Student: The target is an oxidoreductase FAD/NAD(P)-binding domain-containing protein from leotiomyceta, possibly just one domain of it.

Target sequence: MPIGEEIEIRGPTGDIVYNGNGMFVIEGKQMTFEKVNLVLGGSGITPGYALIARVLLSAGDKTELRVVDANKTEGDILLHESLDEFEKDHGEQLKVTHVLSHPSEKWKGKKGHVNADILKEALFAPGEDTVVFLCGPPTMIQKAVLPALRDWGFTEEKNVFGF

Starting nanobody sequence: EVQLVESGGGLVQTGGSLRLSCTASGSLSSFIVMGWYRQVPGTQYELVAGITFDEGTGYEDSVKGRFTISRDNAKNTLYLQMNSLKPEDTGMYYCAGDTGRRLRLSWGQGTQVTVSS

A model of the two together, with the target as the first chain:
């Protein structure tokens, strides 16, 4: 799934640094989150995977992760086996929900496009210690994800950031 | 900050092969994940192949069986072996990686691959 030139015009956040143990610097502001939601699509899996690995492989990092990863088909789930291994090894800390718009008949996971019901089932709810990071197709983010998160109680530039 | 430089692109006939290289200015092992992206002008970037720090790999369906991603940390180089090339593989190919410290990919400058009929 392409991430094209829309990345170059990026949303409200520019520079996000993870310092471990839930500590982020987002556009120069230090913020700490214990519960991190990732909503990813297509090529967004690459930077999403990097954060997941950084958290899970760091000794003493207790940050909890919930991931929604949206793709067309099973074959489009890049790094699927690597994410499965993390989930097996760190299942209390990481949970991944794959959403496929065009799955095979054998697919047992979520079908369709990301929507409010999927997000509420898969992610941590809004709270002082909860954040959502977004990386994926602009249409998915702007038309489906951001409206659902806003209606659920998340606030852009407070606890929802694109990357 | 580690810089990435691609090479190995060029003009090749349908059915041919190319090997792309991506050399890092620092330690390639600092990247938790790396990948090759491609773009046909006027289109969005697409992740063609990815490789994790522990050698897990993933491929877009249209290149499975034809492309192989690999890395050699001793040479600070990421590779994309491209076999059985098709005209639709034509595009600018970019190496990219993420150390996990910044929620943003580091990108190379790209190398052009053109597959002629």
């Amino acid at each position: 799934m392409p991430i094209g030139e829309e990345i170059e015009i990026r949303g409200p956040t520019g520079d996000i640094v993870y310092n471990g143990n839930g500590m982020f610097v987002i556009e120069g502001k230090q913020m700490t989150f214990e519960k991190v939601n990732l909503v990813l699509g297509g090529s967004g899996i690459t930077p999403g995977y990097a954060l997941i690995a950084r958290v899970l492989l760091s000794a003493g990092d207790k940050t909890e992760l919930r991931v929604v990863d949206a793709n067309k088909t099973e074959g489009d789930i890049l790094l699927h086996e690597s994410l499965d291994e993390f989930e097996k090894d760190h299942g209390e800390q990481l949970k991944v929900t794959h959403v496929l718009s065009h799955p095979s008949e054998k697919w047992k996971g979520k079908k369709g496009h990301v929507n409010a019901d999927i997000l509420k089932e898969a992610l941590f709810a809004p709270g002082e210690d909860t954040v959502v990071f977004l990386c994926g197709p602009p249409t998915m983010i702007q038309k489906a994800v951001l409206p659902a998160l806003r209606d659920w109680g998340f606030t852009e530039e407070k606890n929802v950031f694109g990357f | 900050e580690v810089q990435l430089v691609e090479s190995g692109g060029g003009l090749v006939q349908t059915g041919g092969s190319l090997r792309l290289s991506c050399t890092a200015s620092g330690s390639l092992s600092s990247f938790i994940v790396m990948g090759w992206y491609r773009q046909v002008p006027g289109t969005q970037y697409e992740l063609v192949a990815g490789i994790t720090f522990d050698e897990g790999t993933g491929y877009e369906d249209s290149v499975k069986g034809r492309f192989t991603i690999s890395r050699d940390n001793a040479k600070n180089t990421l590779y994309l072996q491209m076999n059985s090339l098709k005209p639709e593989d034509t595009g600018m190919y970019y190496c990219a990686g993420d150390t996990g410290r910044r929620l943003r990919l580091s990108w190379g400058q790209g190398t052009q691959v053109t597959v002629s009929s």

Tutor: All structures and binding effects here are computed predictions, not measurements.

Student: Numbering sequentially along each chain, what does p.Gly50Leu + p.Asp98Asn do to the nanobody?

Tutor: It is predicted to bind more tightly, so both mutations enter the running best. In CDR2, Gly50 only grazes the target's Leu79, whereas leucine rests against Thr46, Leu78 and Leu79, plausibly filling a hydrophobic gap. In CDR3, position 98 sheds its charge and still touches the target's Ala50. Either mutation could be responsible.

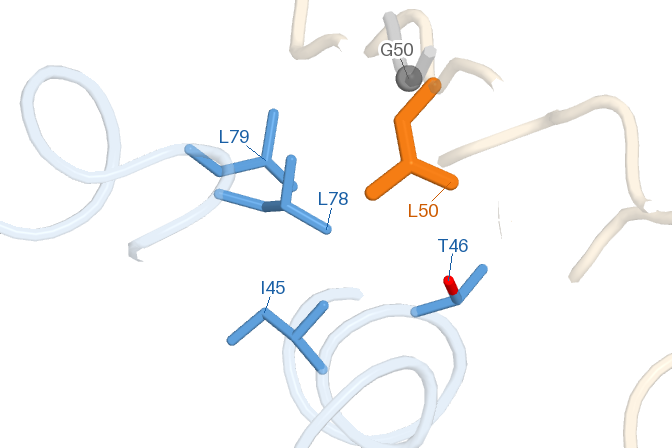
Binder p.Gly50Leu by target Thr46, Leu78 and Leu79, with the old side chain gray, the new one orange and target residues blue. Here and below, any dashes link polar atoms that lie close in one sampled model; the discussion ignores those that don't recur across predictions.

Student: What about p.Gly56Glu + p.Leu103Ile?

Tutor: Predicted affinity decreases. CDR2's Glu56 hydrogen-bonds to the backbone of target Ser82, but brings its negative charge near Glu81, which may cost more than the bond gains. In CDR3, Ile103 keeps leucine's contacts with the target's Ile16, Phe133 and Phe163 and adds Phe24, so no lost contact implicates it.

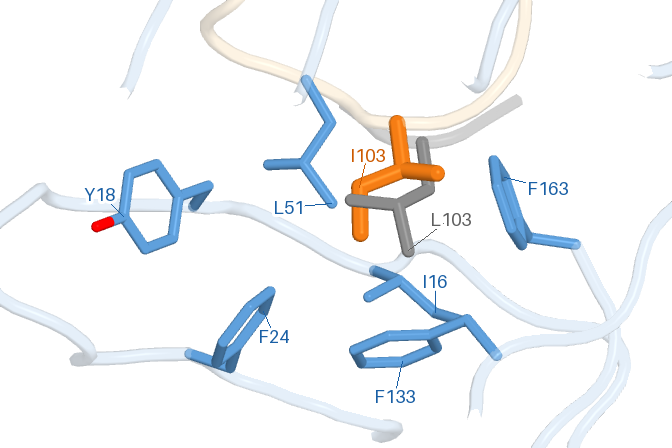
Binder p.Leu103Ile among target Ile16, Phe24, Phe133 and Phe163.

Student: And p.Thr52Val + p.Phe53Pro, both in CDR2?

Tutor: This design is predicted to bind more weakly. Val52 lies against the target's Tyr49 and Leu79, just as threonine does. Pro53 gives up the aromatic ring's contact with target Leu57 and finds no stable replacement. Proline also restricts the backbone, which might distort the loop.

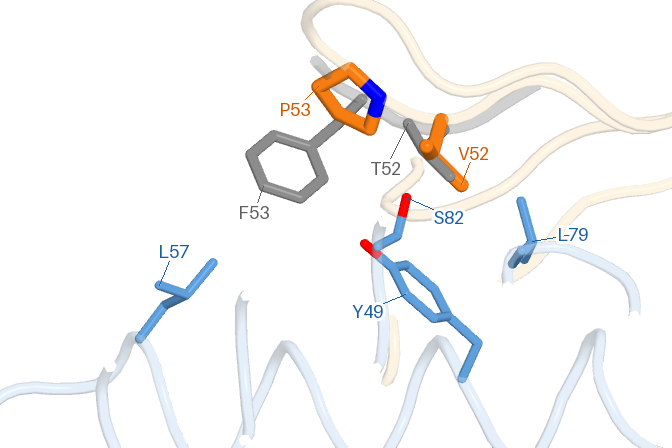
Binder p.Thr52Val + p.Phe53Pro near target Tyr49, Leu57 and Leu79.

Student: How does p.Asn98Lys + p.Arg101Ile fare in CDR3?

Tutor: Predicted affinity falls sharply, and the nanobody can no longer be placed reliably on the target. In the running best, Asn98 touches target Ala50, while Arg101 lies against Val17 and pairs backbone to backbone with Tyr18. Lysine may be too long or too charged for position 98, but there are no trustworthy new contacts to confirm that.

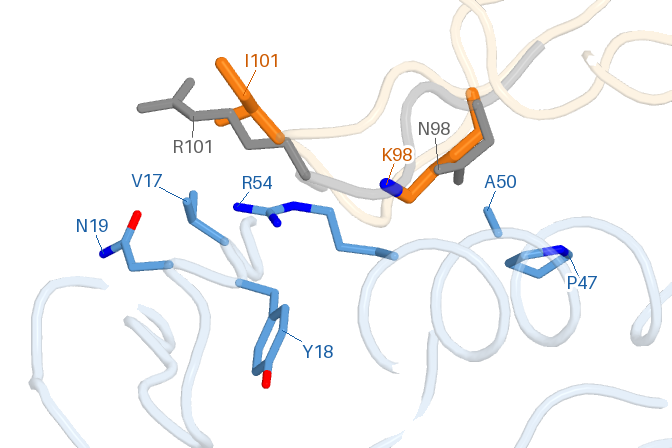
Binder p.Asn98Lys + p.Arg101Ile with target Val17, Tyr18, Ala50 and Arg54.

Student: What happens with p.Tyr59Met + p.Leu103Thr?

Tutor: Predicted affinity increases, and this becomes the running best. Position 59 in CDR2 only brushes target Leu78 either way. Thr103 loses leucine's contact with the target's Phe133 but keeps Ile16 and Phe163, and adds hydrogen bonds to Asp15 and the Ile16 backbone. The binder's Arg102 and Arg104 also settle against target Asp15. A small hydroxyl-bearing side chain seems to suit this partly polar spot, though Met59 may contribute.

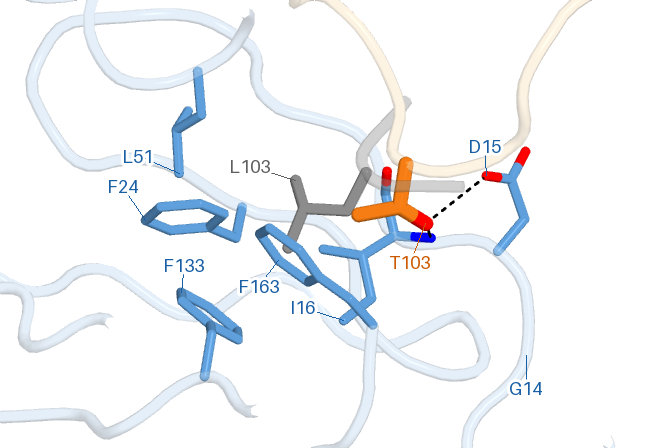
Binder p.Leu103Thr beside target Asp15, Ile16, Phe133 and Phe163.

Student: What do the predictions say about p.Ile32Val + p.Arg101Glu?

Tutor: The nanobody is predicted to bind more tightly, and both mutations are carried forward. Arg101 sits close to the target's positive Arg54; glutamate removes that repulsion while preserving the backbone bond to Tyr18. In CDR1, the smaller Val32 keeps the target's Ala50 and Ala53 but lets go of Tyr49 and Arg54. Charge relief is a plausible explanation, although it isn't tested alone.

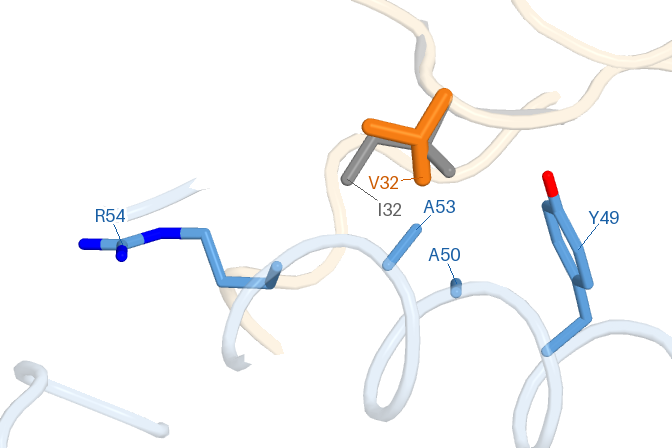
Binder p.Ile32Val facing target Tyr49, Ala50, Ala53 and Arg54.

Student: How about p.Leu50His + p.Arg102Lys?

Tutor: It is predicted to bind much more weakly. His50 touches the target's Leu78 and Leu79 but loses Thr46, and its polar ring may suit that patch poorly. In CDR3, Lys102 still lies against target Asp15 and Val17, yet lacks arginine's salt bridge to Asp15. Keeping the charge does not guarantee keeping the bridge.

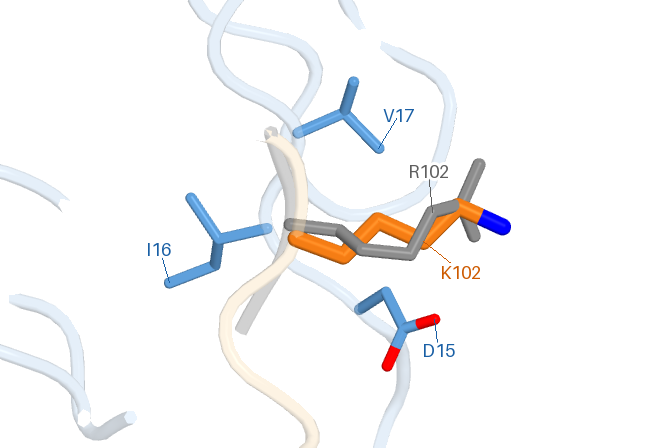
Binder p.Arg102Lys next to target Asp15, Ile16 and Val17.

Student: What is the effect of p.Val33Ile + p.Arg102Asp?

Tutor: Predicted affinity goes down. CDR1's Ile33 adds target Thr46 to valine's contacts with Tyr49 and Ala50. Asp102, however, replaces the salt bridge with a negative charge beside target Asp15, and the binder's Thr103 and Arg104 each lose a hydrogen bond to that residue. The disrupted network is the likelier cause.

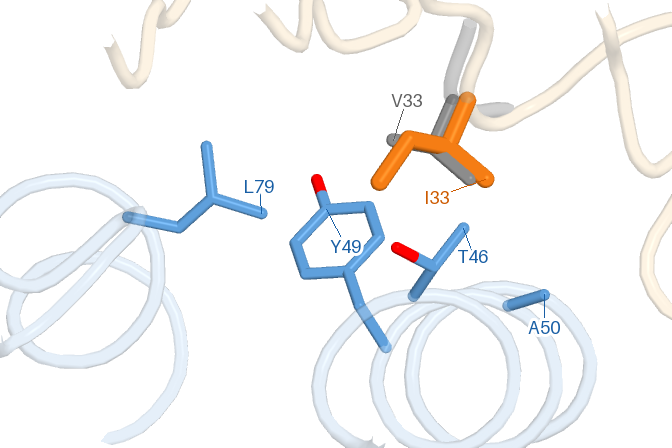
Binder p.Val33Ile against target Thr46, Tyr49 and Ala50.

Student: And p.Leu50Gly + p.Phe53Ile?

Tutor: There is a large decrease in predicted affinity. Restoring glycine removes the packing against target Thr46 and leaves only a glancing contact with Leu79. Ile53 scarcely reaches the target's Leu57, whereas phenylalanine meets both Leu57 and Phe86. CDR2 loses hydrophobic contact in two places, and both may matter.

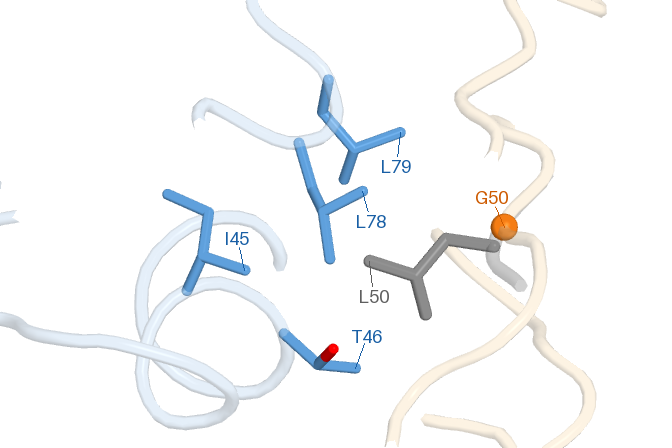
Binder p.Leu50Gly by target Thr46, Leu78 and Leu79.

Student: Where does p.Val33Ile + p.Gly100Val leave things?

Tutor: Binding is predicted to be far weaker. Ile33 trades target Ala50 for Thr46. In CDR3, Gly100 lightly touches the target's Tyr18, Ala50, Leu51 and Arg54; valine packs against Arg54 and makes a backbone hydrogen bond to it. Meanwhile, the binder's Thr103 and Arg104 lose bonds to target Asp15. Perhaps a side chain in this confined spot displaces the loop.

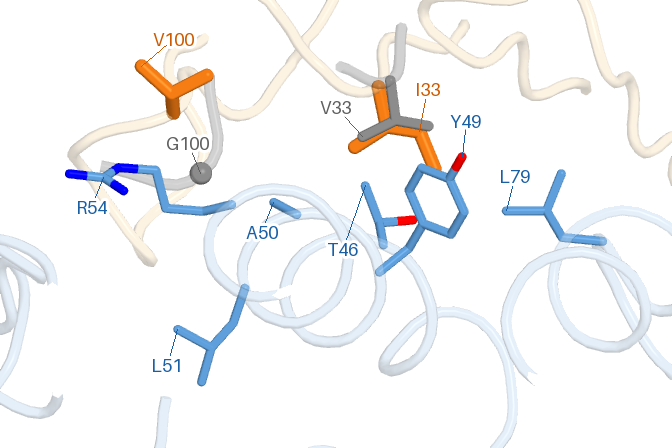
Binder p.Val33Ile + p.Gly100Val around target Thr46, Tyr49, Ala50 and Arg54.

Student: What comes of p.Val32Met + p.Arg104Tyr?

Tutor: Predicted affinity is essentially unchanged, and the running best stays. Met32 extends to target Arg54, which also forms a salt bridge with the binder's Glu101. In CDR3, Tyr104 exchanges arginine's contact with target Met1 for Arg10, Gly14 and Asp15, retaining the backbone bond to Asp15. The extra contacts bring no evident benefit.

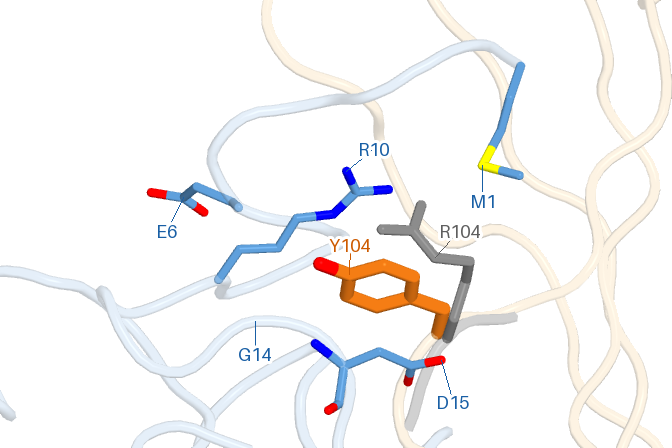
Binder p.Arg104Tyr near target Met1, Arg10, Gly14 and Asp15.

Student: And in CDR3, p.Thr99Trp + p.Glu101Met?

Tutor: That design is predicted to bind far more weakly. Thr99 just skims target Arg54, and the bulky tryptophan finds no lasting partner. Met101 touches the target's Asn19 and Arg54 but loses the backbone bond to Tyr18. Since methionine has the same backbone groups as glutamate, that loss suggests the loop has shifted.

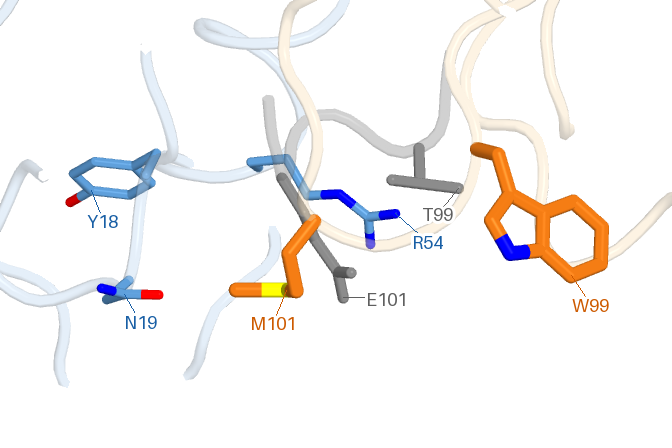
Binder p.Thr99Trp + p.Glu101Met with target Tyr18, Asn19 and Arg54.

Student: What if p.Glu101Arg + p.Thr103Leu restores those two starting residues?

Tutor: Predicted affinity drops. Arg101 keeps the backbone bond to target Tyr18 and adds a hydrogen bond to Asn19. Leu103 reaches the target's Leu51 and Phen133-side pocket but forfeits threonine's extra bonds to Asp15 and Ile16, and the binder's Arg104 loses its bond to target Asp15. This supports Glu101 and Thr103 as a pair, without separating their contributions.

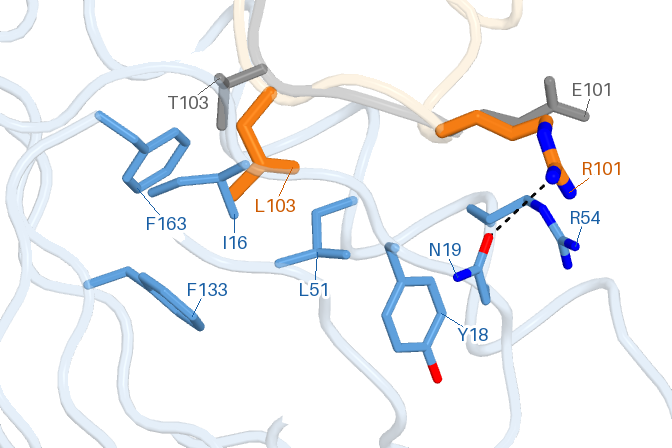
Binder p.Glu101Arg + p.Thr103Leu by target Ile16, Tyr18, Asn19 and Phe133.

Student: How does p.Asn98Arg + p.Thr99His compare with the running best?

Tutor: It is predicted to bind much more weakly. Arg98 adds the target's Thr46 and Pro47 to Ala50, but the binder's Val33 loses its own contact with target Ala50. His99 makes no consistent contact. Together with the lysine design, this suggests that long, positive side chains fit poorly at 98, though both came with another mutation.

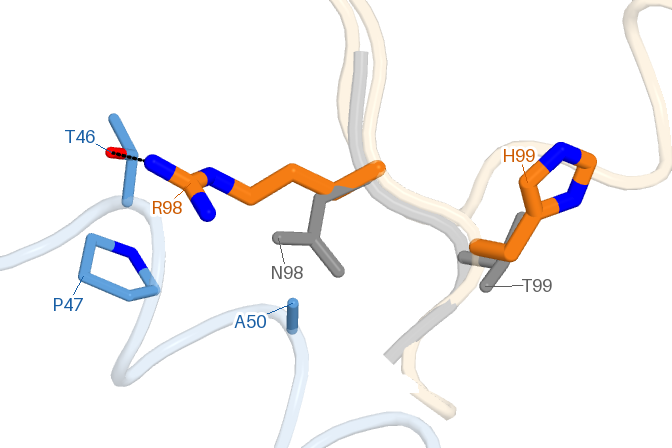
Binder p.Asn98Arg + p.Thr99His near target Thr46, Pro47 and Ala50.

Student: What about p.Phe53Leu + p.Asp54His?

Tutor: Predicted affinity holds about level, so neither mutation is kept. Leu53 loses the target's Leu57 and Phe86. His54, though, picks up target Leu57 and removes a negative charge from beside Glu85. The effects may cancel, which would explain why losing the binder's Phe53 is tolerated here but not in the proline and isoleucine designs.

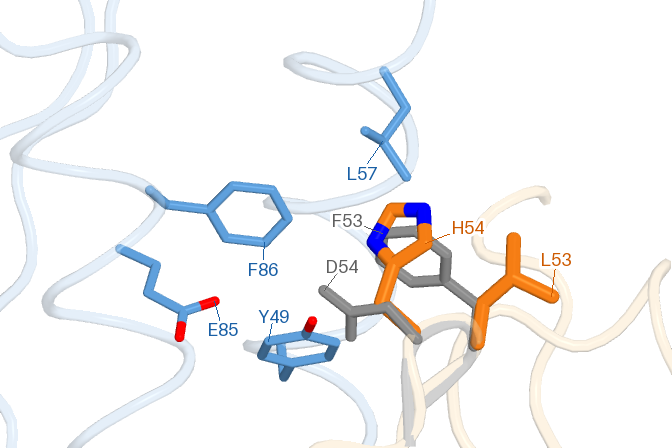
Binder p.Phe53Leu + p.Asp54His beside target Leu57, Glu85 and Phe86.

Student: And p.Arg102Asp + p.Leu105Glu?

Tutor: The nanobody is predicted to bind more weakly. Asp102 keeps target Val17 but loses the salt bridge to Asp15, and the binder's Thr103 and Arg104 again lose bonds there. In CDR3, Glu105 hardly touches target Thr46, against which leucine packs. A salt bridge between binder Glu101 and target Arg54 apparently cannot compensate.

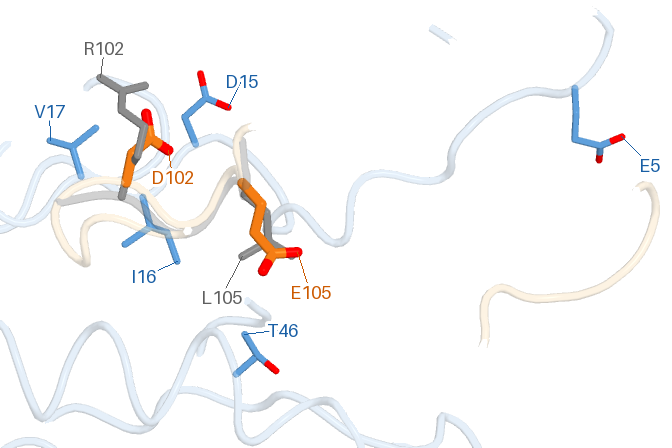
Binder p.Arg102Asp + p.Leu105Glu with target Asp15, Val17 and Thr46.

Student: What does p.Thr57Leu + p.Thr99Gln do?

Tutor: Predicted affinity decreases. Position 57 in CDR2 only grazes target Leu79 with either side chain, and Gln99 loses threonine's faint contact with target Arg54. Such small contact changes don't explain the result.

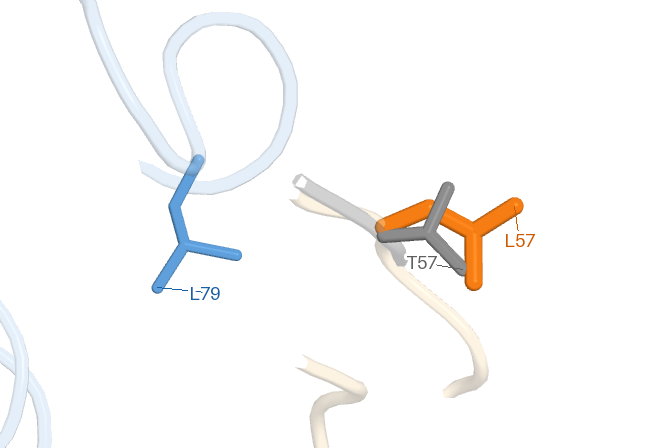
Binder p.Thr57Leu near target Leu79.

Student: Which design is best overall?

Tutor: The one carrying p.Ile32Val + p.Gly50Leu + p.Tyr59Met + p.Asp98Asn + p.Arg101Glu + p.Leu103Thr. It is predicted to bind much more tightly than the starting nanobody, with a confidently modelled interface.

Final sequence: EVQLVESGGGLVQTGGSLRLSCTASGSLSSFVVMGWYRQVPGTQYELVALITFDEGTGMEDSVKGRFTISRDNAKNTLYLQMNSLKPEDTGMYYCAGNTGERTRLSWGQGTQVTVSS

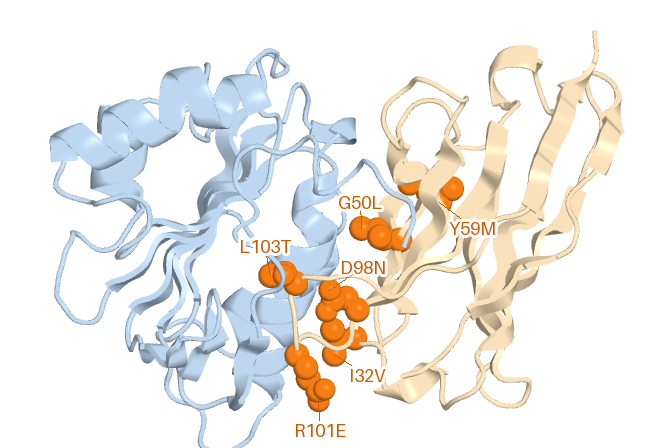
The whole final complex, with the target pale blue, the binder pale orange and side chains that differ from the start as orange spheres.

Student: So what does this target want from a binder?

Tutor: Mutations always came in pairs, so individual preferences are inferences. The predictions favor a CDR3 that follows the target from Asp15 to Tyr18. Binder Arg102 supplies the salt bridge to target Asp15, and Thr103 hydrogen-bonds to Asp15 and Ile16. Binder position 101 pairs with the target's Tyr18 backbone, with glutamate preferred near Arg54.

They also favor hydrophobic contact along the target's helices: binder Leu50 against Thr46 and Leu79, Leu105 against Thr46, and the two CDR1 valines across Tyr49, Ala50 and Ala53. Binder Phe53 covers target Leu57 and Phe86, though its loss may be offset by histidine next door. Binder positions 32 and 104 look more tolerant.

The predictions disfavor designs with long, positive residues at binder position 98, larger residues at 99 or 100, isoleucine at 33, glycine or histidine at 50, or anything tried in place of Arg102. Negative charges beside the target's Asp15 or Glu81 also look best avoided.